# Antibody Fv variants against a Jiangella DUF3168 protein

The target was a DUF3168 domain-containing protein from Jiangella, possibly a single domain of it.

Target sequence: MTSVQAAFADVIDAALDDSYVVQPYPWAPDGPETGKTYVSIYRTVVTPAPNRQGARLHDLSIAVLSSISDPARADEALSDALDDVLDVLDNDPQLRGLVWSEARRTVVANYPAYEITTQVATTNNPEGS

The site comprised the loop from P93 to L98, the helical residues L89 and D90, and strand segments at V99–W100 and Q119–T123. Other residues, including F8, R52 and A55, completed the surface.

The binder was an antibody Fv with these starting sequences: VH: QVQLQQSGPRLVRPSQTLSLTCAISGDSINSVASFWSWIRQSPSRGLEWLGRTYFGPNGGNDYAVSVKSRITVNPDTSRNQFTLQLNSVTPEDTALYYCAREDVLYDGGVISFFDYWGQGTLVTVSS VL: QSALTQPASVSGSPGQSITISCTGTSSDGVNINKVNWYQQHPDKAPKVLLYEVSKRPSGVSSRFSGSKSGNTASLTISGLQAEDQADYHCSSTDSSYLWVFGGGTKLTVL

Predicted starting complex, target first:
């Protein structure tokens, strides 16, 4: 059974070109490849869904990382990468249940990054009762 | 308990704008797992999905191709309601109009169905 | 004209099983795996019976079951009862993930 973050990682990966490396867990490359952008999606919080019996809300974090060492070039590449990822989240019909609320500039594993806060609901009972 | 209460005029003249409101109780219009739709029903066309709104930082709409040029669905978060506006109506737009909650849940894929419906508003378009 | 085709009417006697079909075409991009079924009694809003072909929400009788074969989804009602007399609608999404409904089926219980 594919985890919720793994399923969404697959959709995001299919919508982005080969310059993106998408993984469904917290990750940064040990030896980053030049010309690659790294995207991780992972679950951070689970809560009961209000007014939805048998459902849970999942907070998912999407981290977009640059491996470029030149600060000015890293910033430009990261801004472009963020726009690409947000365009996928906003426009791909398979992602409409995944709602983002903010993208915040940060550092992940010493790489400049954006961290996107998202939320999705799942059911505990996928078969009829 | 989720309830959808519709309001709006029942008679609209041709070429004018049909406007309906759907007030939500027991849920929030900006709920993560909900989209909000308008659906109409007539004897000749049966059920016809018109469009939806979904709230978020870049909130959006989807509209059926058949009405896309004439339809607007707007959320109103302060009143916890959403509206339908259908411009340039003709007698062909005479129908029973429903609002509905589209329950969007992940279950091995994104799943969706309409679990709560308003009471329906019969709108007649005539001169 | 809908991208989902249903028979206009179906009838059966109490205790029998009946089946209502919902056929899409691949050229319209209809996803048969996303077919939902709704029951509608006169003067009432539709009520969901099944989603994703065969999944049943809490509170829906096990007499209602769903299946698919090729581009056709089917709703089967077993042990037909008088209160099953209603209109039945199927729905699914097209290739743009926009909703379409079938034309509806009137079930008459004899």
């Amino acid at each position: 059974m594919t985890s919720v973050q793994a399923a969404f990682a697959d959709v995001i990966d299919a919508a982005l070109d080969d310059s993106y490396v998408v993984q469904p867990y917290p990750w940064a490359p040990d030896g980053p490849e030049t010309g690659k952008t790294y995207v991780s999606i992972y679950r951070t919080v689970v809560t009961p869904a209000p007014n939805r019996q048998g459902a849970r809300l999942h907070d998912l974090s999407i981290a977009v990382l640059s491996s470029i060492s030149d600060p000015a070039r890293a910033d430009e590449a990261l801004s472009d990468a963020l726009d690409d990822v947000l365009d996928v989240l906003d426009n791909d019909p398979q992602l409409r249940g995944l709602v983002w609320s903010e993208a915040r500039r940060t550092v992940v594993a010493n790489y400049p990054a954006y961290e996107i806060t998202t939320q999705v609901a799942t059911t505990n009972n996928p078969e009829g009762s | 308990q989720v309830q959808l209460q519709q309001s709006g005029p029942r008679l609209v003249r041709p070429s004018q704008t049909l406007s309906l409101t759907c007030a939500i109780s027991g849920d929030s219009i900006n709920s993560v797992a909900s989209f909000w739709s308008w659906i109409r029903q007539s004897p000749s066309r049966g059920l016809e999905w018109l469009g939806r709104t979904y709230f978020g930082p870049n909130g959006g709409n989807d509209y059926a191709v058949s009405v896309k040029s004439r339809i607007t669905v707007n959320p109103d978060t302060s009143r916890n309601q959403f509206t339908l506006q259908l411009n340039s109506v003709t007698p062909e737009d005479t129908a029973l109009y429903y609002c509905a909650r589209e329950d969007v849940l992940y279950d091995g894929g994104v799943i969706s169905f309409f679990d709560y419906w308003g009471q329906g508003t019969l709108v007649t378009v005539s001169s | 004209q809908s991208a989902l085709t249903q028979p206009a009417s179906v009838s059966g006697s109490p205790g029998q099983s009946i089946t209502i079909s919902c056929t899409g075409t691949s050229s319209d991009g209809v996803n048969i795996n996303k077919v939902n079924w709704y029951q509608q009694h006169p003067d009432k809003a539709p009520k969901v019976l099944l989603y994703e072909v065969s999944k049943r929400p809490s509170g829906v009788s096990s007499r209602f079951s769903g299946s698919k074969s090729g581009n056709t989804a089917s709703l089967t009602i077993s042990g037909l009862q008088a209160e099953d007399q209603a209109d039945y609608h199927c729905s699914s999404t097209d290739s743009s993930y926009l909703w379409v409904f079938g034309g509806g089926t009137k079930l008459t219980v004899l």

Binder residues carry the prefix H: (heavy chain) or L: (light chain) and are numbered sequentially along each chain; target residues have no prefix. All structures and changes in binding came from computation, not experiment. Each variant was made from, and compared with, the best design up to that point, called the working design.

## Variant 1: H:S31E and H:D103W

H:S31E added a negative charge to CDR-H1, while H:D103W exchanged one in CDR-H3 for a bulky aromatic ring. The starting design could not be placed reliably on the target, so the original contacts were unknown.

The variant was inferior by the score and was dropped. Its placement was also uncertain, and the result could not be assigned to either edit.

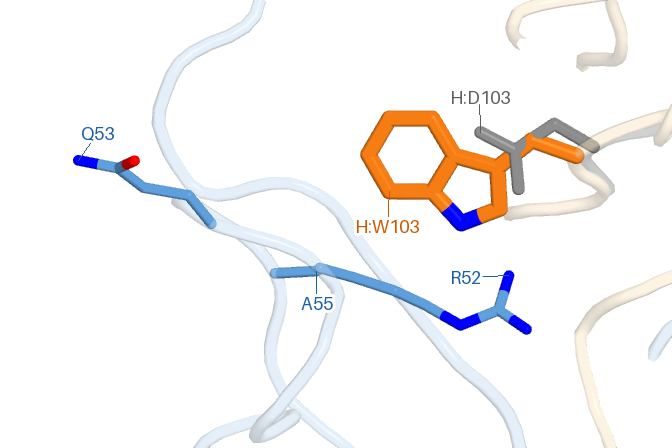
H:D103W near R52, Q53 and A55, with the old side chain in gray, the new one in orange and target residues in blue. Here and below, any dashes link polar atoms that lie close in one sampled model; some don't hold up in repeat predictions, and the text doesn't count them.

## Variant 2: H:A33E

A small CDR-H1 alanine, whose contacts were unknown, became a longer, acidic glutamate. The calculation disfavored this edit, and the starting design was retained. No dependable binding geometry emerged to explain the result.

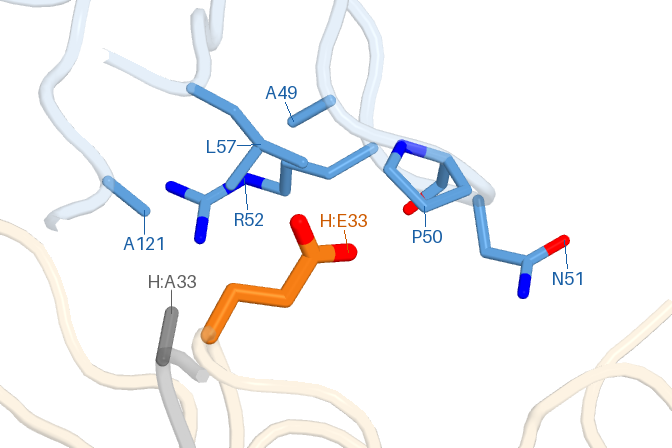
H:A33E with target residues A49, P50, N51, R52, L57 and A121.

## Variant 3: H:G56K and L:S96N

Lysine replaced a glycine in CDR-H2, and asparagine replaced a serine in CDR-L3. Neither original residue had contacts that could be assigned.

This variant was far superior by the score and became the working design. The Fv now adopted a well-defined position. H:K56 hydrogen-bonded to the backbone of L89, L95 and L98 and lay against R96, while L:N96 made a backbone hydrogen bond to R96. Carbonyl groups are often left exposed where a helix gives way to a loop, and the lysine's long, positively charged side chain plausibly anchored the Fv among them. Because the edits were made together, neither could be credited alone.

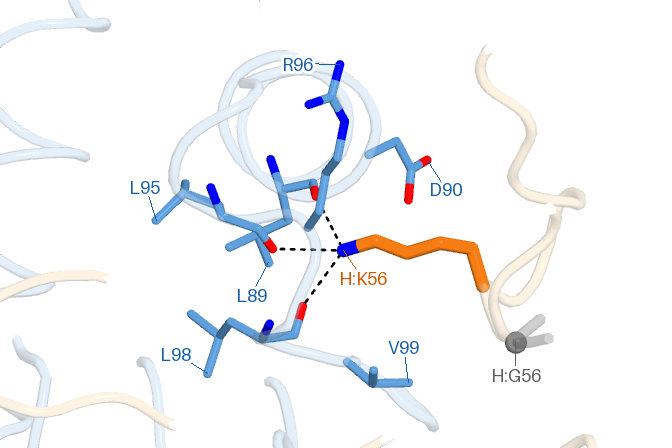
H:G56K with target residues L89, D90, L95, R96, L98 and V99.

## Variant 4: H:D27N

H:D27 in CDR-H1 formed a salt bridge with R52, and this edit substituted its neutral counterpart. The result was inferior by the score, so aspartate stayed.

H:N27 only grazed N51, and the hydrogen bond from H:S34 to R52 also disappeared. The negative charge had probably helped hold R52 against the CDR in this design.

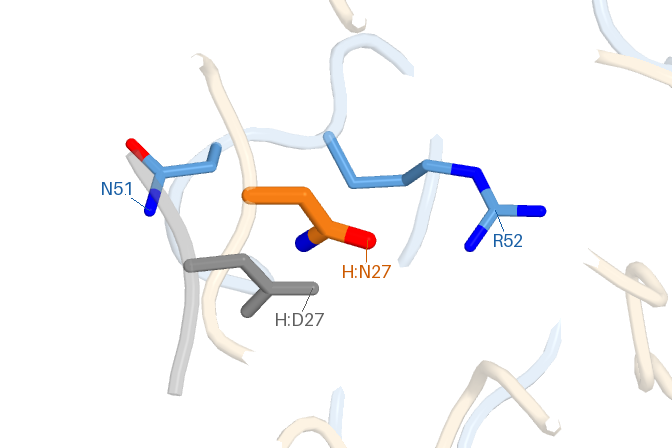
H:D27N beside target residues N51 and R52.

## Variant 5: H:F35Y

This edit added a hydroxyl to the CDR-H1 phenylalanine that rested on R96 and G97. It was disfavored by the calculation and was not kept.

The tyrosine made only marginal contact with those residues. H:Y54 also lost its hydrogen bond and packing with R96, and H:K56 lost its bond to the L89 backbone. The hydroxyl appeared to fit poorly here, disturbing neighboring contacts as well as the ring's own.

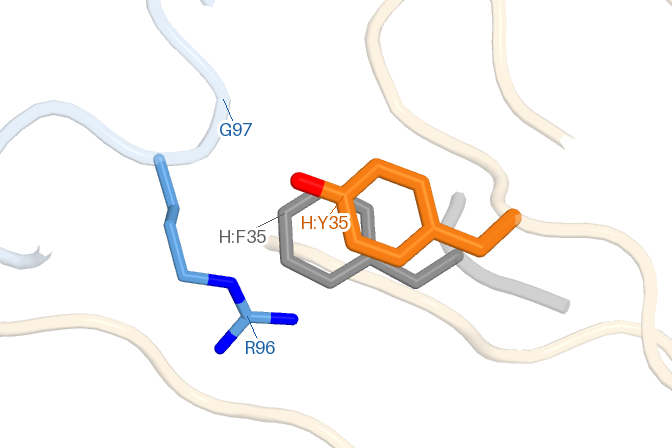
H:F35Y beside target residues R96 and G97.

## Variant 6: H:V110P

Proline replaced a CDR-H3 valine that only brushed Q94. The calculation favored the edit, which entered the working design.

H:P110 touched Q94 just as lightly, but H:L105 gained packing against A55. Proline restricts backbone rotation, so the benefit may have come from shaping CDR-H3 and thereby positioning another of its residues.

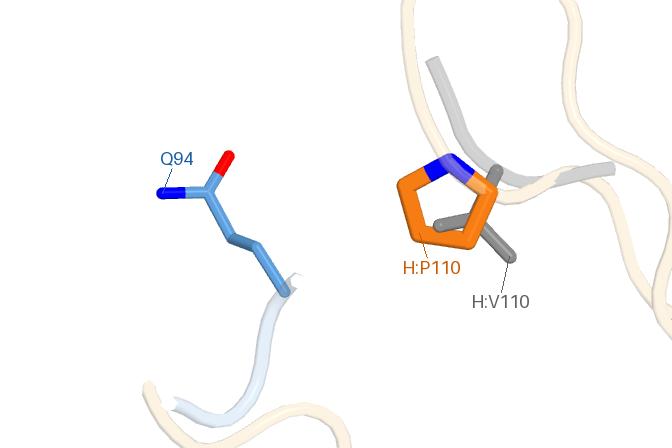
H:V110P near target residue Q94.

## Variant 7: H:S34I

H:S34 in CDR-H1, which hydrogen-bonded to R52, became a branched, nonpolar isoleucine. The variant was superior by the score and was carried forward.

H:I34 packed against R52, H:V32 gained a backbone hydrogen bond to that arginine, and the packing of H:A33 shifted from R52 to G97. The H:D27 salt bridge was lost, but so was a close approach between the like charges of H:R101 and R52. Arginine has a hydrocarbon stem that suits nonpolar neighbors, and the new contacts and reduced repulsion probably outweighed the lost bonds.

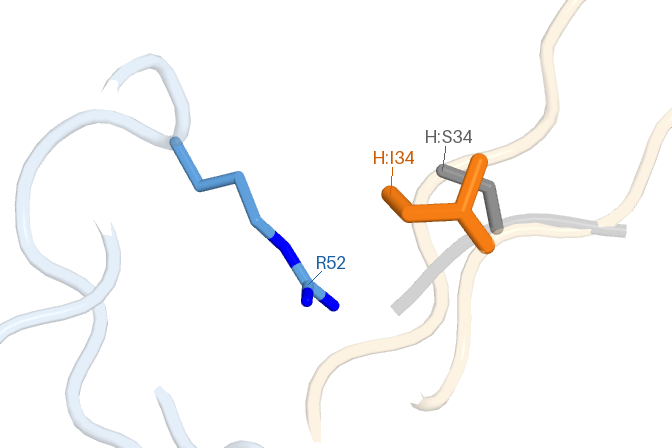
H:S34I beside target residue R52.

## Variant 8: H:V32W

H:V32 in CDR-H1 sat against Q119 and V120 and made a backbone hydrogen bond to R52. Replacing it with tryptophan gave a variant that was inferior by the score, and valine was retained.

H:W32 kept the backbone bond but packed against V99, S101 and Q119. Although H:Y106 gained a backbone bond with T123, packing was lost between H:F35 and G97 and between H:L105 and T122. The large ring likely shifted the surrounding interface.

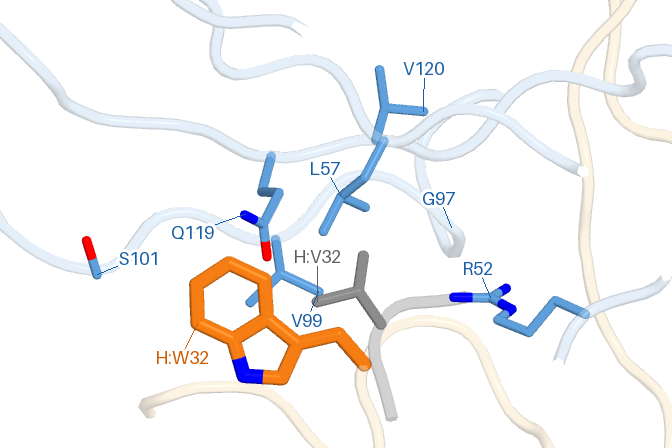
H:V32W with target residues R52, L57, G97, V99, S101, Q119 and V120.

## Variant 9: H:A33G

This edit removed the methyl group of H:A33, a residue that packed against G97 and bonded to R52 through its backbone. The variant was favored by the calculation and became the working design.

H:G33 had little contact with either residue, but H:Y106 gained a backbone-to-backbone hydrogen bond with T123. Glycine may have let the loops settle against the target, and a preference for small size would also fit the H:A33E result. The same T123 bond had appeared with H:V32W, however, so it did not guarantee improvement.

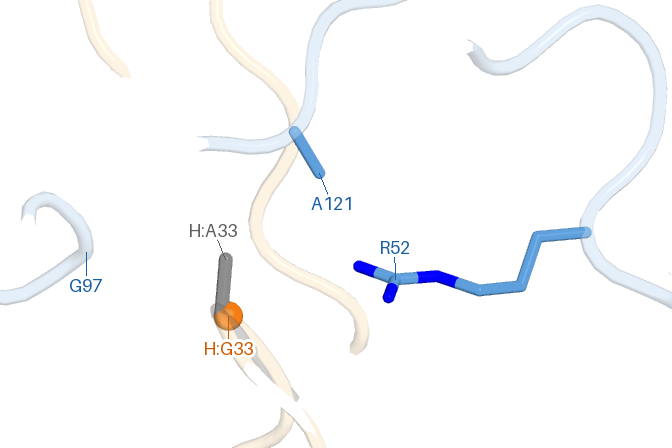
H:A33G with target residues R52, G97 and A121.

## Variant 10: H:P57N and L:Y97G

Asparagine replaced the CDR-H2 proline that lay against W100. Glycine replaced the CDR-L3 tyrosine that packed against P93 and Q94 and hydrogen-bonded to Q94.

The pair was about level with the working design by the score and was not adopted. H:N57 kept the W100 packing and added hydrogen bonds to that residue, including its backbone, whereas L:G97 merely skimmed R96. H:G26 gained a backbone bond to N51, and H:N58 gained packing against D90. Heavy-chain gains may have offset the loss of the tyrosine, although neither edit was tested alone.

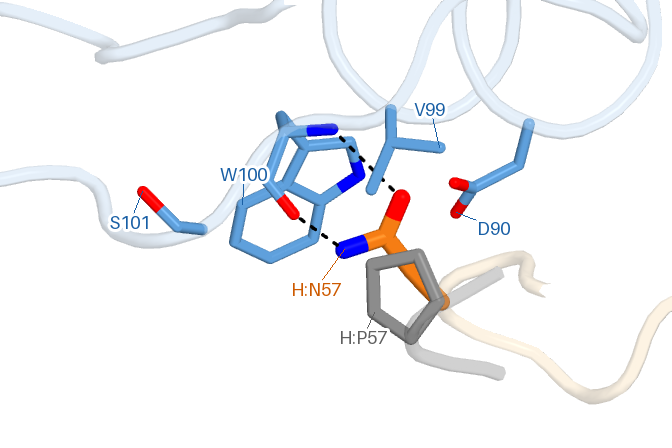
H:P57N with target residues D90, V99, W100 and S101.

## Variant 11: H:F55A

The CDR-H2 phenylalanine that covered V99 was shortened to alanine. The calculation disfavored the change, and the ring stayed.

H:A55 scarcely reached V99. Packing of H:F35 against G97 and of H:Y54 against R96 was lost, as was the hydrogen bond from H:N58 to D90, although H:Y106 gained a bond to the R96 backbone. The ring probably both buried a hydrophobic surface and braced its neighbors.

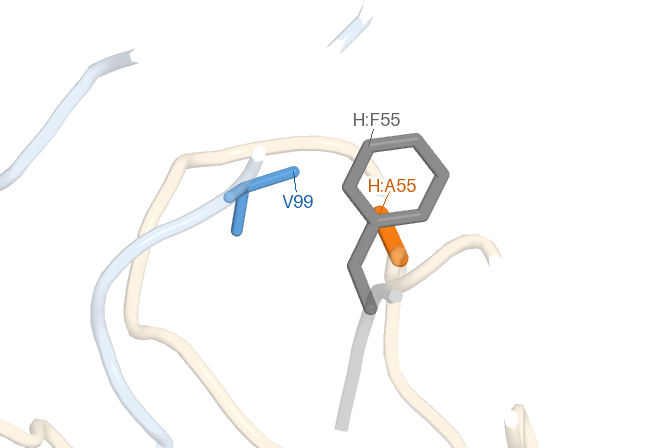
H:F55A beside target residue V99.

## Variant 12: L:K55N

A CDR-L2 lysine with no persistent target contact became asparagine. The calculation showed no clear preference, leaving the working design unchanged. L:N55 also formed no lasting contact, which suggested that the charge here mattered little to predicted binding.

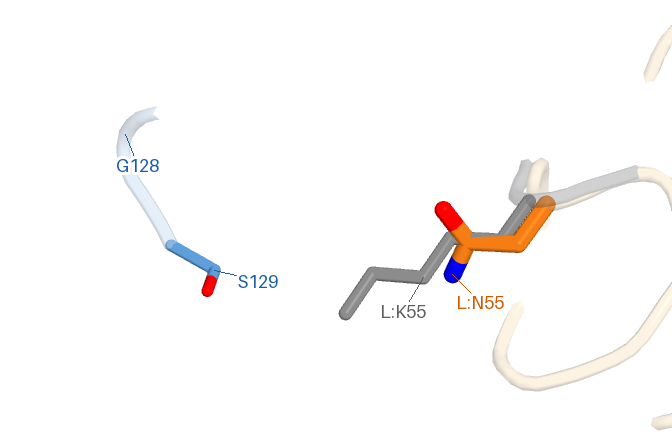
L:K55N with target residues G128 and S129.

## Variant 13: H:N58V

H:N58 in CDR-H2 hydrogen-bonded to D90 and was replaced by nonpolar valine. The two designs were comparable by the score, and asparagine was kept. H:V58 packed against D90 instead, so the hydrogen bond seemed either to contribute little or to be replaceable by packing.

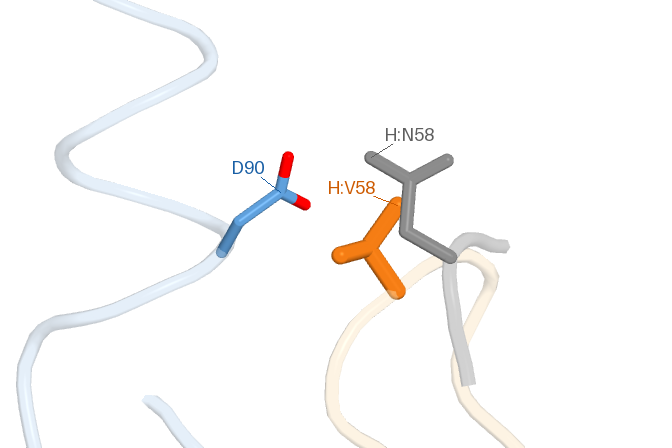
H:N58V beside target residue D90.

## Variant 14: H:N58Y

The same asparagine, bonded to D90, was exchanged for a much larger tyrosine. This edit was neither favored nor disfavored and was not carried forward. The ring lay against both D90 and W100, suggesting that the position had room for bulk but gained little from it.

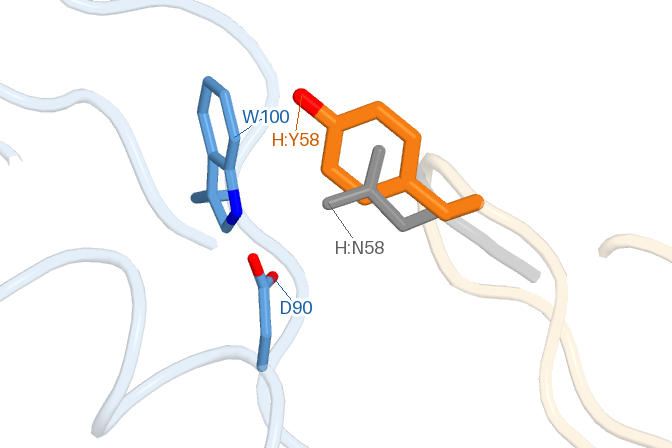
H:N58Y beside target residues D90 and W100.

## Variant 15: L:N96D

Aspartate replaced the CDR-L3 asparagine that made a backbone hydrogen bond to R96. The score was essentially unchanged, and the working design stood. L:D96 kept that bond and formed no salt bridge with the arginine. A contact made through the backbone would be expected to tolerate such a similarly shaped side chain.

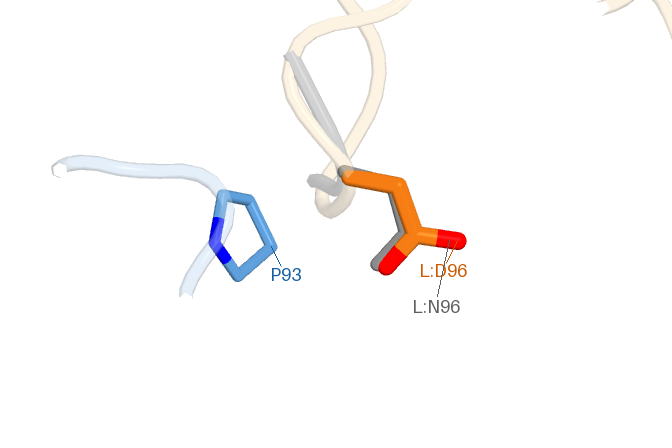
L:N96D near target residue P93.

## Variant 16: H:N58R

Positively charged arginine replaced H:N58, the hydrogen-bond partner of D90. The calculation rated the variant about equal to the working design, and it was not adopted.

H:R58 formed salt bridges with D87 and D90. The cost of desolvating the charges and ordering a long side chain may have canceled their benefit. Together with valine and tyrosine, this result pointed to a permissive position.

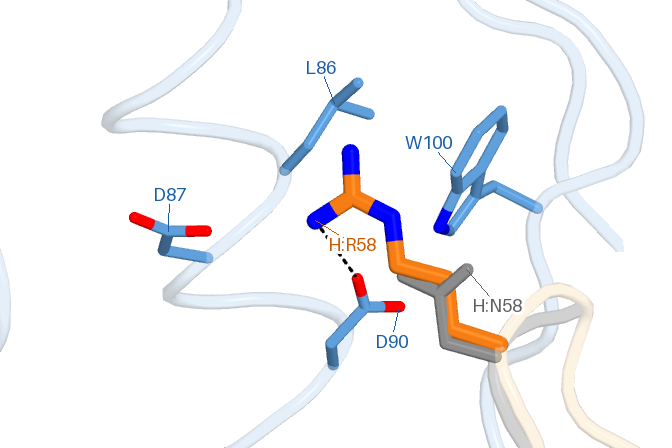
H:N58R with target residues L86, D87, D90 and W100.

## The design with H:A33G, H:S34I, H:G56K, H:V110P and L:S96N

Variant 9, which also carried the edits of variants 3, 6 and 7, was the best overall. It was far superior to the starting design by the score, and its interface was predicted with confidence.

Final sequences: VH: QVQLQQSGPRLVRPSQTLSLTCAISGDSINSVGIFWSWIRQSPSRGLEWLGRTYFKPNGGNDYAVSVKSRITVNPDTSRNQFTLQLNSVTPEDTALYYCAREDVLYDGGPISFFDYWGQGTLVTVSS VL: QSALTQPASVSGSPGQSITISCTGTSSDGVNINKVNWYQQHPDKAPKVLLYEVSKRPSGVSSRFSGSKSGNTASLTISGLQAEDQADYHCSSTDSNYLWVFGGGTKLTVL

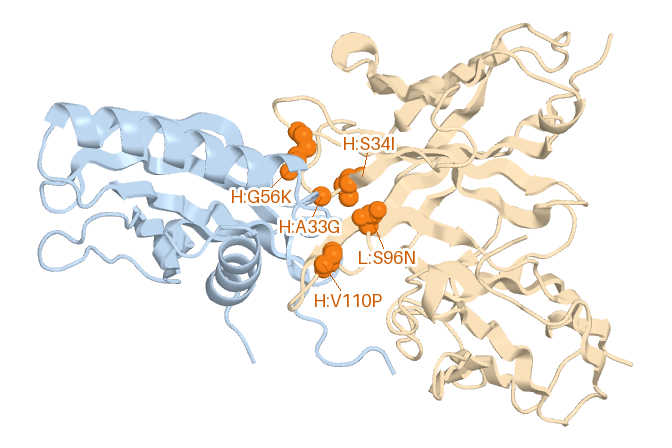
The whole final complex, with the target in pale blue, the binder in pale orange and side chains that differ from the start as orange spheres.

## What the predictions favored for this target

The modelled interface centered on the P93–L98 loop. The predictions favored a lysine at H:56 bonded to exposed target backbone, introduced together with an asparagine at L:96, where aspartate served about as well. Aromatic side chains surrounded this region: H:F35 and H:Y54 at R96, H:F55 at V99, and L:Y97 at P93 and Q94. H:Y106 linked the loop to the strand at A121 and T123, against which the nonpolar H:L105 also packed.

The target's R96 and R52 each had an acidic partner, H:D62 and H:D103 respectively, although the binder's H:R52 left a like charge near R96. Around R52, the calculation preferred the moderately sized hydrophobic residues H:V32 and H:I34 with glycine between them. It also preferred proline at H:110, probably for loop shape.

The edits to avoid, in the designs where they were tried, were a bulky ring at H:32, glutamate at H:33, a hydroxyl on H:F35, removal of the H:F55 ring, and neutralizing H:D27 while it paired with R52. H:58 and L:55 tolerated the edits made there, but even added salt bridges at H:58 brought no gain in predicted binding.